Nanobody design against an integron gene cassette protein

The target is a bacterial integron gene cassette protein: MPESREQLDAMISPRYGVLPGMREGAFVECCNKPGAMVEIEALIPAYLAGTMWCGAWRFYVIDPDNSVRFVLQTTRADRPKTVKTIIGAMNLISHLGPHKLSLPTGPW

The starting nanobody, numbered sequentially along its chain: QVQLVESGGGLVQAGGSLRLSCVVSGSISSDFYMGWYRQAPGKQRELVAAIYEGGSTNYVDSVKGRFTISKDNAKKTVYLQMNSLKPEDTADYFCNLYDFGSTITGVWGQGTQVTVSS

Predicted structure:
Amino acid sequence: MPESREQLDAMISPRYGVLPGMREGAFVECCNKPGAMVEIEALIPAYLAGTMWCGAWRFYVIDPDNSVRFVLQTTRADRPKTVKTIIGAMNLISHLGPHKLSLPTGPW
Amino acid sequence: QVQLVESGGGLVQAGGSLRLSCVVSGSISSDFYMGWYRQAPGKQRELVAAIYEGGSTNYVDSVKGRFTISKDNAKKTVYLQMNSLKPEDTADYFCNLYDFGSTITGVWGQGTQVTVSS
Repeated sequence: MPESREQLDAMISPRYGVLPGMREGAFVECCNKPGAMVEIEALIPAYLAGTMWCGAWRFYVIDPDNSVRFVLQTTRADRPKTVKTIIGAMNLISHLGPHKLSLPTGPW
Repeated sequence: QVQLVESGGGLVQAGGSLRLSCVVSGSISSDFYMGWYRQAPGKQRELVAAIYEGGSTNYVDSVKGRFTISKDNAKKTVYLQMNSLKPEDTADYFCNLYDFGSTITGVWGQGTQVTVSS
């Protein structure tokens, strides 16, 4: 498990490095383009905290028109949004259009 | 129709400096991203630096402290000041713009070559 919120935020996409960000409105719109590819990265293994499954999930979209990968970013900060609960992840997934997505259980 | 034209590339010795320019033609909204990417032979195109309408910036670790991205809204131009250049900075440099207004629209420039000799 991560030791602090700063360490979770500093774990910016170890697979892709620094990426341009999109705020949620634009992110959802891009995900709904025909041909968009949506990716979910788990930064840590999922774990049970009390009665809630938790983790650290990041969401990416590849714009089909220009092949640019964006990371979902927070509304006011220029940092990646890290979704920390399975309920939060499922709420977001429900808006991303008709993708066949798997929510990874760890950084495999 | 938005178009991007890069300029300012060239041959420079290690330790030298270059300033790249990306001129935007056409109309863009108040909600946009602009970035510089680079691509060396045999490598994938990678983000180097990005600037958003509100002034926030991001840099790849290998250029932090050496490169500065900035914009001049009156001239509709984005700059990349590249100082302390190294041979590993050799690449084609591309400007990219995304307009997040009413419809997400992205565009690439044609690129400008930077070659850093030792």

All structures and binding effects here are computed predictions, and none of these binders was made or tested.

What happens when binder I104 becomes S? This CDR3 isoleucine packs against target M22, A26, E29 and C30, and its backbone hydrogen bonds to K33.

Result: The predicted effect is negative, so the starting design remains the parent sequence, the best so far. No reliable binding pose emerges. Small, polar serine probably cannot replace the nonpolar packing against this largely helical patch.

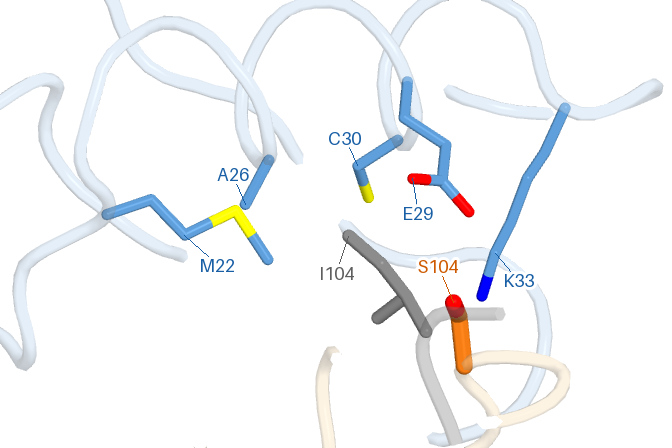
I to S at position 104, overlaid on the parent pose near target M22, A26, E29, C30 and K33, with the old side chain gray, the new one orange and target residues blue. Each close-up shows one of several predicted models, with close polar atoms joined by dashes; the text counts only contacts that most of the models share.

How does Y to L at position 98 fare? In CDR3, Y98 hydrogen bonds to target D63 and lies against D63, V68 and F70.

Result: The candidate scores below the parent sequence, and its placement is uncertain. Leucine keeps hydrophobic character but lacks the flat ring and hydroxyl that likely suit these strand residues.

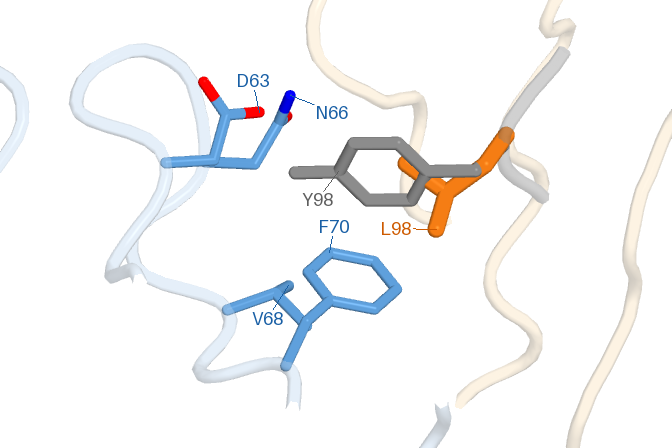
Y to L at position 98, overlaid on the parent pose near target D63, V68 and F70.

What follows from Y to T at position 52? This CDR2 tyrosine hydrogen bonds to the backbone of target G21.

Result: The mutation has a negative predicted effect and leaves the pose unsettled. Threonine also has a hydroxyl, but probably cannot reach as far.

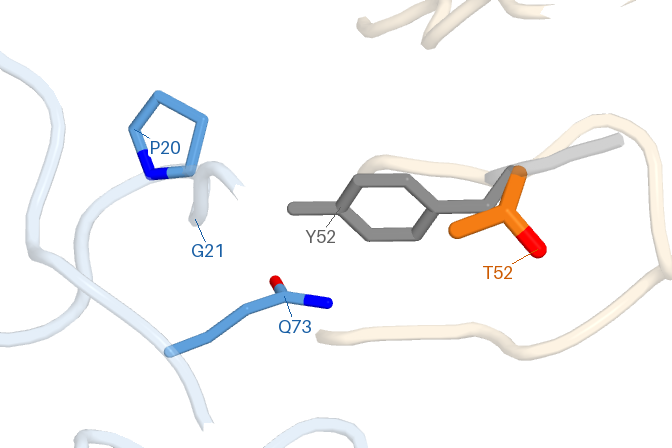
Y to T at position 52, overlaid on the parent pose near target G21 and Q73.

What does S to A at position 56 do? This CDR2 serine has no consistent contact with the target.

Result: It scores below the parent sequence, without a dependable pose. Only a hydroxyl is removed, and the parent's contacts do not explain the loss.

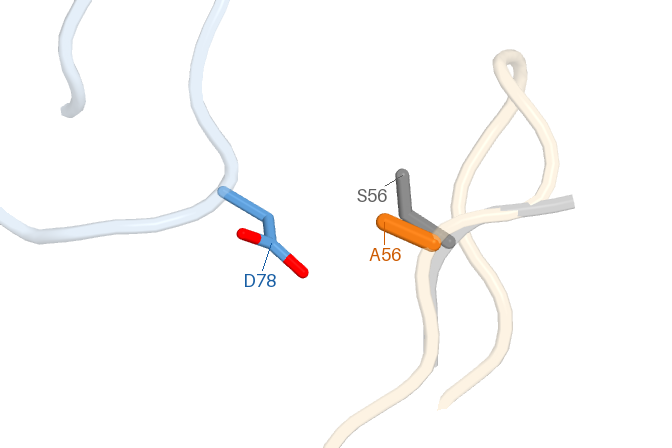
S to A at position 56, overlaid on the parent pose near target D78.

What about Y to Q at position 33 with S to E at position 56? Y33, in CDR1, rests on target P20 and F70, while S56 has no regular partner.

Result: The pair's predicted effect is negative, and no convincing complex forms. Glutamine may suit the nonpolar patch poorly, and glutamate may be repelled by nearby target D78, but their effects cannot be separated.

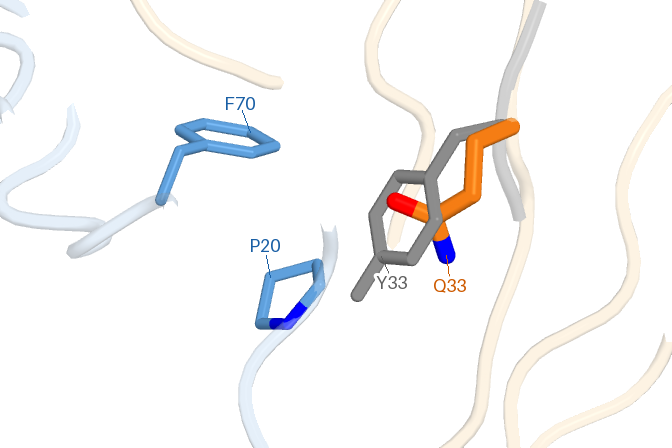
Y to Q at position 33, overlaid on the parent pose near target P20 and F70.

How does Y to N at position 98 compare? The tyrosine bonds to target D63 and covers V68 and F70.

Result: This candidate falls below the parent sequence, with its docking unresolved. Asparagine can hydrogen bond, but is likely too short and polar to do the ring's job.

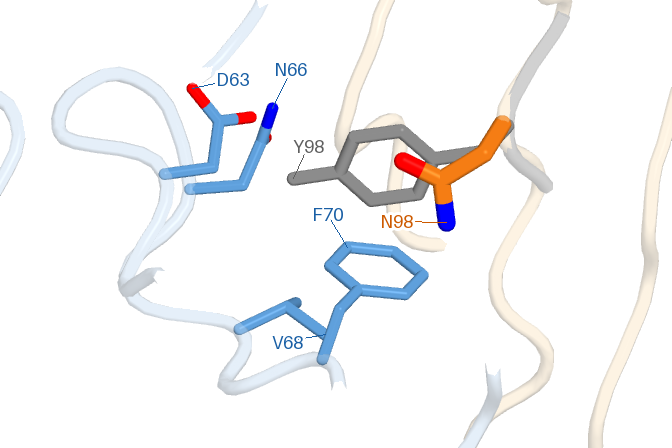
Y to N at position 98, overlaid on the parent pose near target D63, V68 and F70.

What comes of T to H at position 103 with G to V at position 106? Both are in CDR3, where T103 grazes target E29 and the G106 backbone hydrogen bonds to N66.

Result: The predicted effect is negative, with no trustworthy pose. Branched valine could crowd the backbone contact or strain the loop, though histidine may equally be responsible.

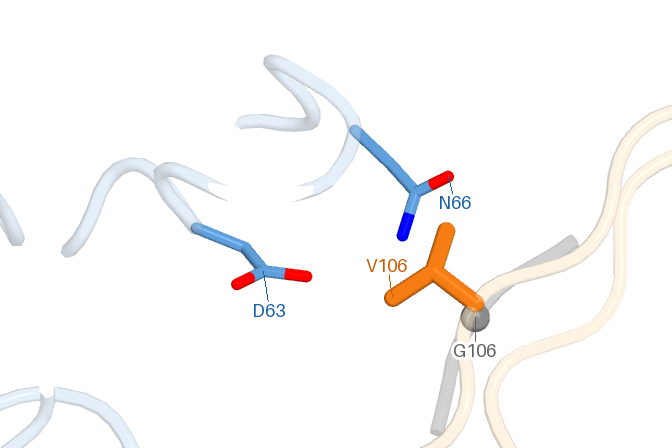
G to V at position 106, overlaid on the parent pose near target D63 and N66.

What does T to L at position 103 do alone? The threonine only brushes target E29.

Result: The candidate scores below the parent sequence and cannot be placed reliably. So light a contact does not account for this; threonine may help shape the loop.

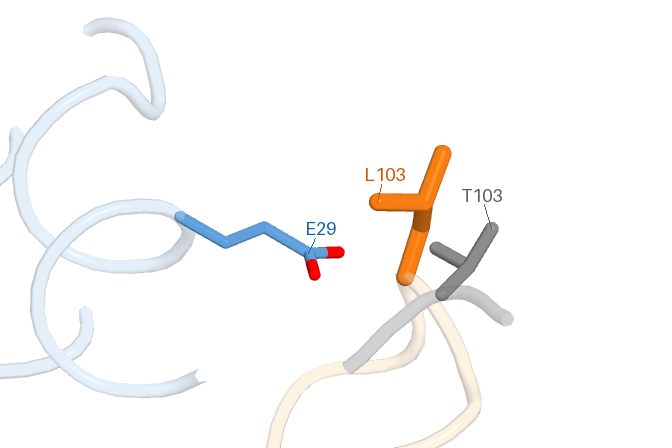
T to L at position 103, overlaid on the parent pose near target E29.

How does Y to E at position 33 turn out? The ring sits against target P20 and F70.

Result: Its predicted effect is negative, and the binding mode is unclear. Placing a charge against these nonpolar residues probably costs hydration without restoring the packing.

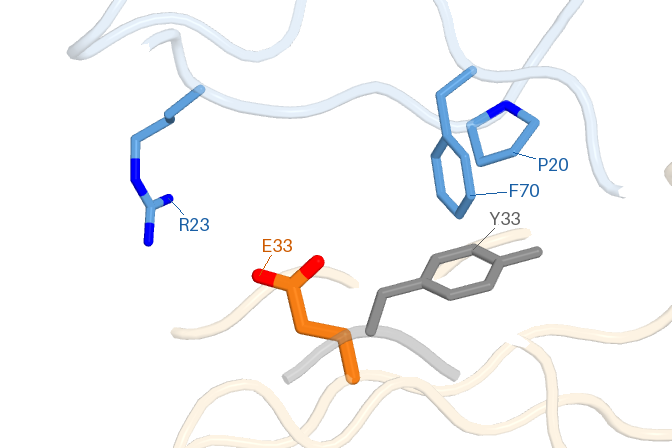
Y to E at position 33, overlaid on the parent pose near target P20, R23 and F70.

What happens with Y to I at position 59? This CDR2 tyrosine makes only glancing contact with target V18.

Result: The parent sequence scores above the candidate, whose pose is uncertain. The marginal contact offers little explanation.

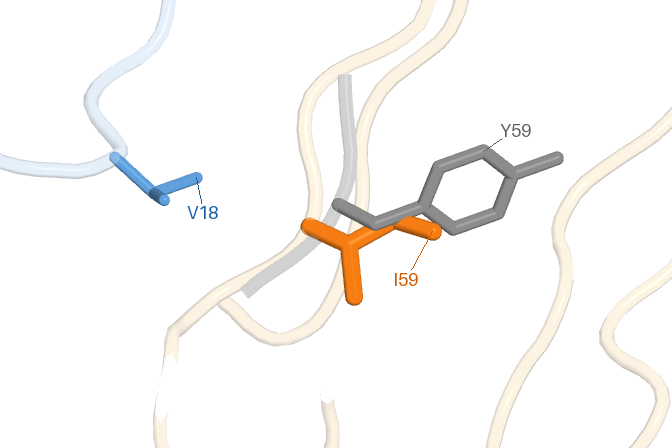
Y to I at position 59, with target V18.

What about Y to N at position 33 with T to R at position 103? Y33 packs against target P20 and F70, and T103 skims E29.

Result: Together they have a negative predicted effect and yield no firm pose. A polar residue at 33 again seems a poor match, although the arginine's share is unknown.

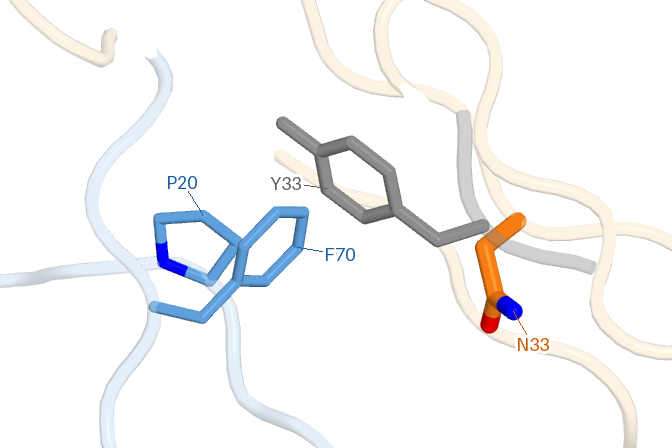
Y to N at position 33, overlaid on the parent pose near target P20 and F70.

How do Y to P at position 52 and F to L at position 100 fare together? Y52 bonds to the target G21 backbone, and F100, in CDR3, leans on M22 and A26.

Result: The candidate scores below the parent sequence, lacking a credible pose. Proline cannot donate the hydrogen bond and leucine offers less surface than phenylalanine, so either could contribute.

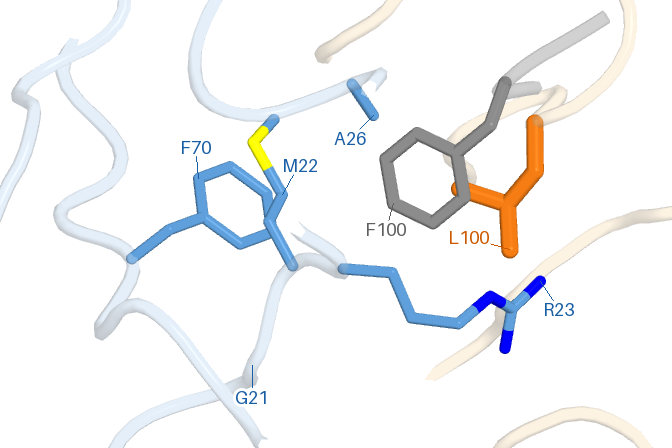
F to L at position 100, overlaid on the parent pose near target M22 and A26.

What follows from D to P at position 31 with Y to D at position 52? D31, in CDR1, forms a salt bridge with target R23, and Y52 reaches the G21 backbone.

Result: The predicted effect is negative, and the docking is unreliable. Neither new side chain can reproduce the old interaction, but which matters more is unresolved.

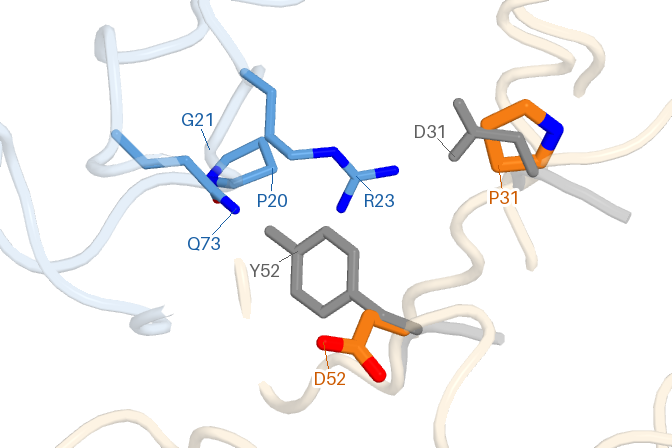
D to P at position 31 and Y to D at position 52, overlaid on the parent pose near target G21 and R23.

What does Y to F at position 59 do? The tyrosine lies at the fringe of target V18.

Result: It scores below the parent sequence, with no settled pose. Keeping the ring is not enough, which hints at a role for the hydroxyl that the target contacts do not reveal.

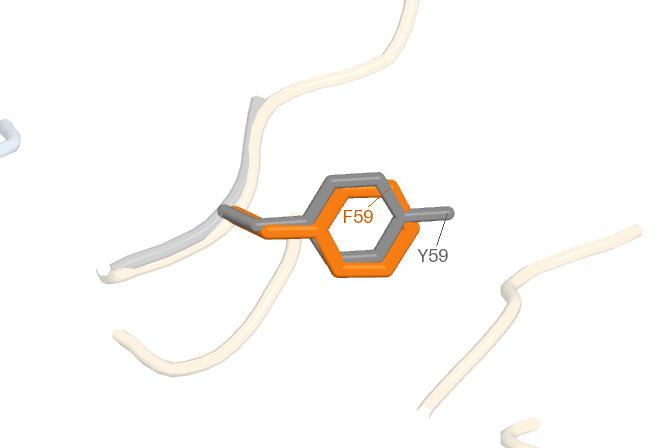
Y to F at position 59, with no target residue close enough to draw.

What comes of Y to K at position 52 with Y to E at position 98? These tyrosines bond to target G21 and D63 respectively, and Y98 also covers V68 and F70.

Result: The predicted effect is negative, leaving the complex poorly defined. Both rings are gone, and glutamate would face the like charge of D63, though neither mutation is isolated.

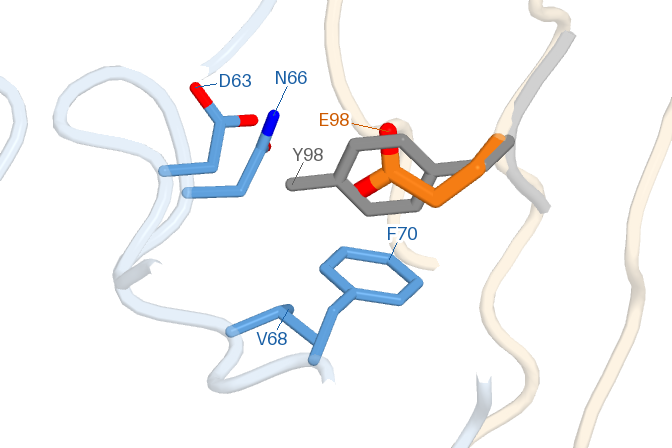
Y to E at position 98, overlaid on the parent pose near target D63, V68 and F70.

How does Y to L at position 33 fare? The tyrosine contacts target P20 and F70.

Result: The candidate scores above the parent sequence and replaces it. L33 packs against P20 but no longer against F70. Set beside the Q, E and N candidates, this suggests that the site needs a nonpolar side chain and that a compact one fits better than a ring.

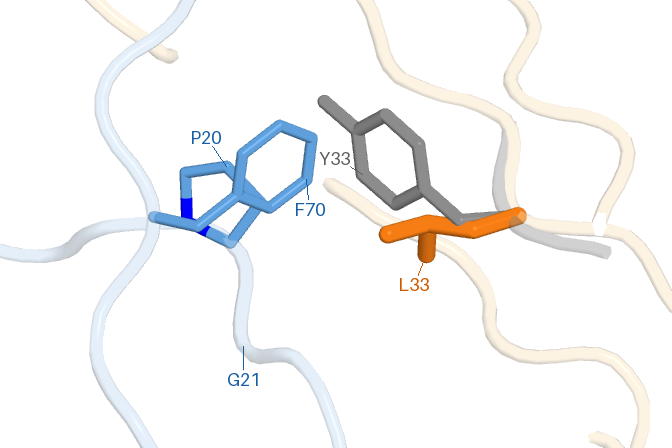
Y to L at position 33, with target P20, G21 and F70.

What happens with G to R at position 54? This CDR2 glycine makes no lasting target contact.

Result: The predicted effect is positive, and R54 joins L33 in the parent sequence. The arginine sits near target R23, a like charge that should be unfavorable, while binder Y52 gains packing against D78. A better seating of CDR2 may outweigh the repulsion.

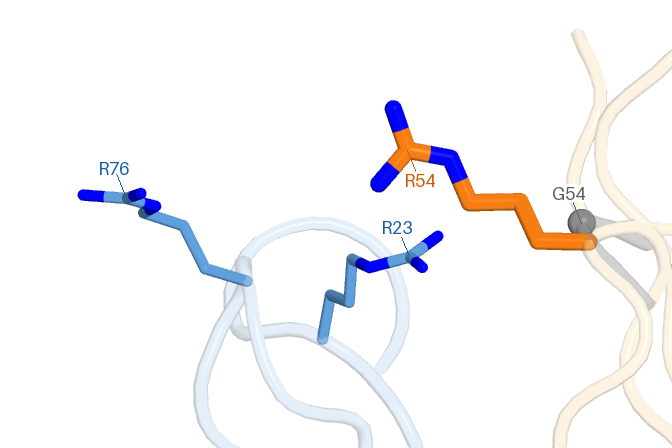
G to R at position 54, with target R23 and R76.

What about N to I at position 96 with I to V at position 104? N96, in CDR3, grazes target V68. I104 packs against M22, A26, E29 and C30, its backbone now bonding to E29.

Result: The candidate scores above the parent sequence, and both mutations are kept. I96 still only grazes V68. V104 packs against A26 and E29, giving up M22 and C30, with backbone hydrogen bonds to E29 and K33. Binder D31 loses its salt bridge to R23, and framework W108 loses a hydrogen bond to the N66 backbone. Valine stays nonpolar, unlike serine, and may let the loop settle closer, but neither mutation can be credited alone.

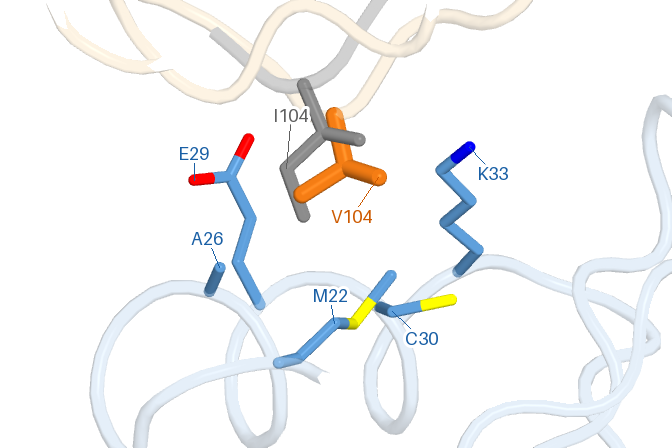
I to V at position 104, with target M22, A26, E29, C30 and K33.

How do F to V at position 100 and G to K at position 106 fare? F100 rests on target M22 and A26, and the G106 backbone bonds to N66.

Result: The predicted effect is strongly negative, no reliable pose remains, and the parent sequence stands. Valine probably leaves a gap, and lysine may crowd the backbone contact; either or both could be responsible.

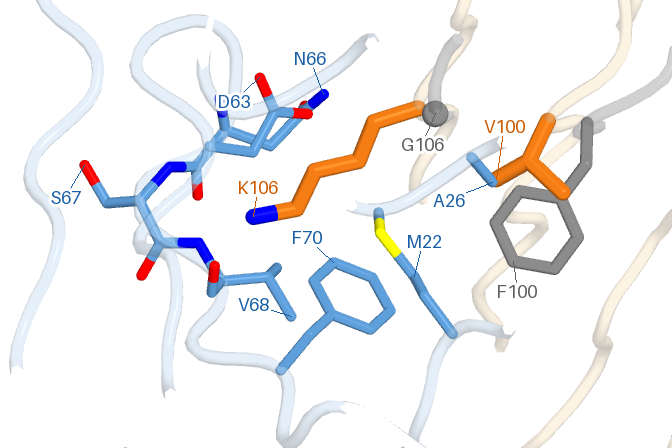
F to V at position 100 and G to K at position 106, overlaid on the parent pose near target M22, A26 and N66.

The best design carries L33, R54, I96 and V104, scores far above the start and has a confidently predicted interface: QVQLVESGGGLVQAGGSLRLSCVVSGSISSDFLMGWYRQAPGKQRELVAAIYERGSTNYVDSVKGRFTISKDNAKKTVYLQMNSLKPEDTADYFCILYDFGSTVTGVWGQGTQVTVSS

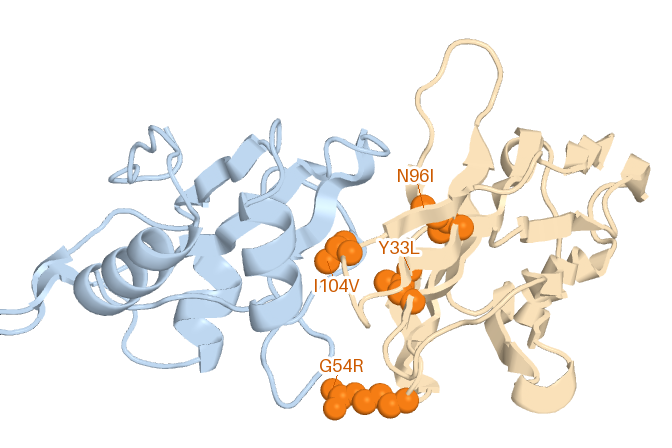
The final complex, with the target pale blue, the binder pale orange and the changed side chains as orange spheres.

The predictions favor nonpolar binder side chains over the target's hydrophobic surface: L33 on P20, framework L47 on V18 and L19, F100 on M22 and A26, a compact V104 on A26 and E29, and W108 on V68. They favor tyrosine at 98, which in the final model covers V68 and F70 while hydrogen bonding to D63 and N66, and glycine at 106 for the backbone bond to N66.

In CDR2 they favor polar groups that reach the target's loops. In the final model, Y52 bonds to the G21 backbone and Q73, S56 bonds to D78, and R54 forms a salt bridge with D78 and a hydrogen bond to the R76 backbone, despite lying near R23.

The predictions argue against polar residues at 33 or 104 and against replacing Y52 or Y98. Changes to F100 and G106 also fare poorly, although they appear only in pairs. Even S56, Y59 and T103, which hardly touch the target at the start, are best left alone on this evidence.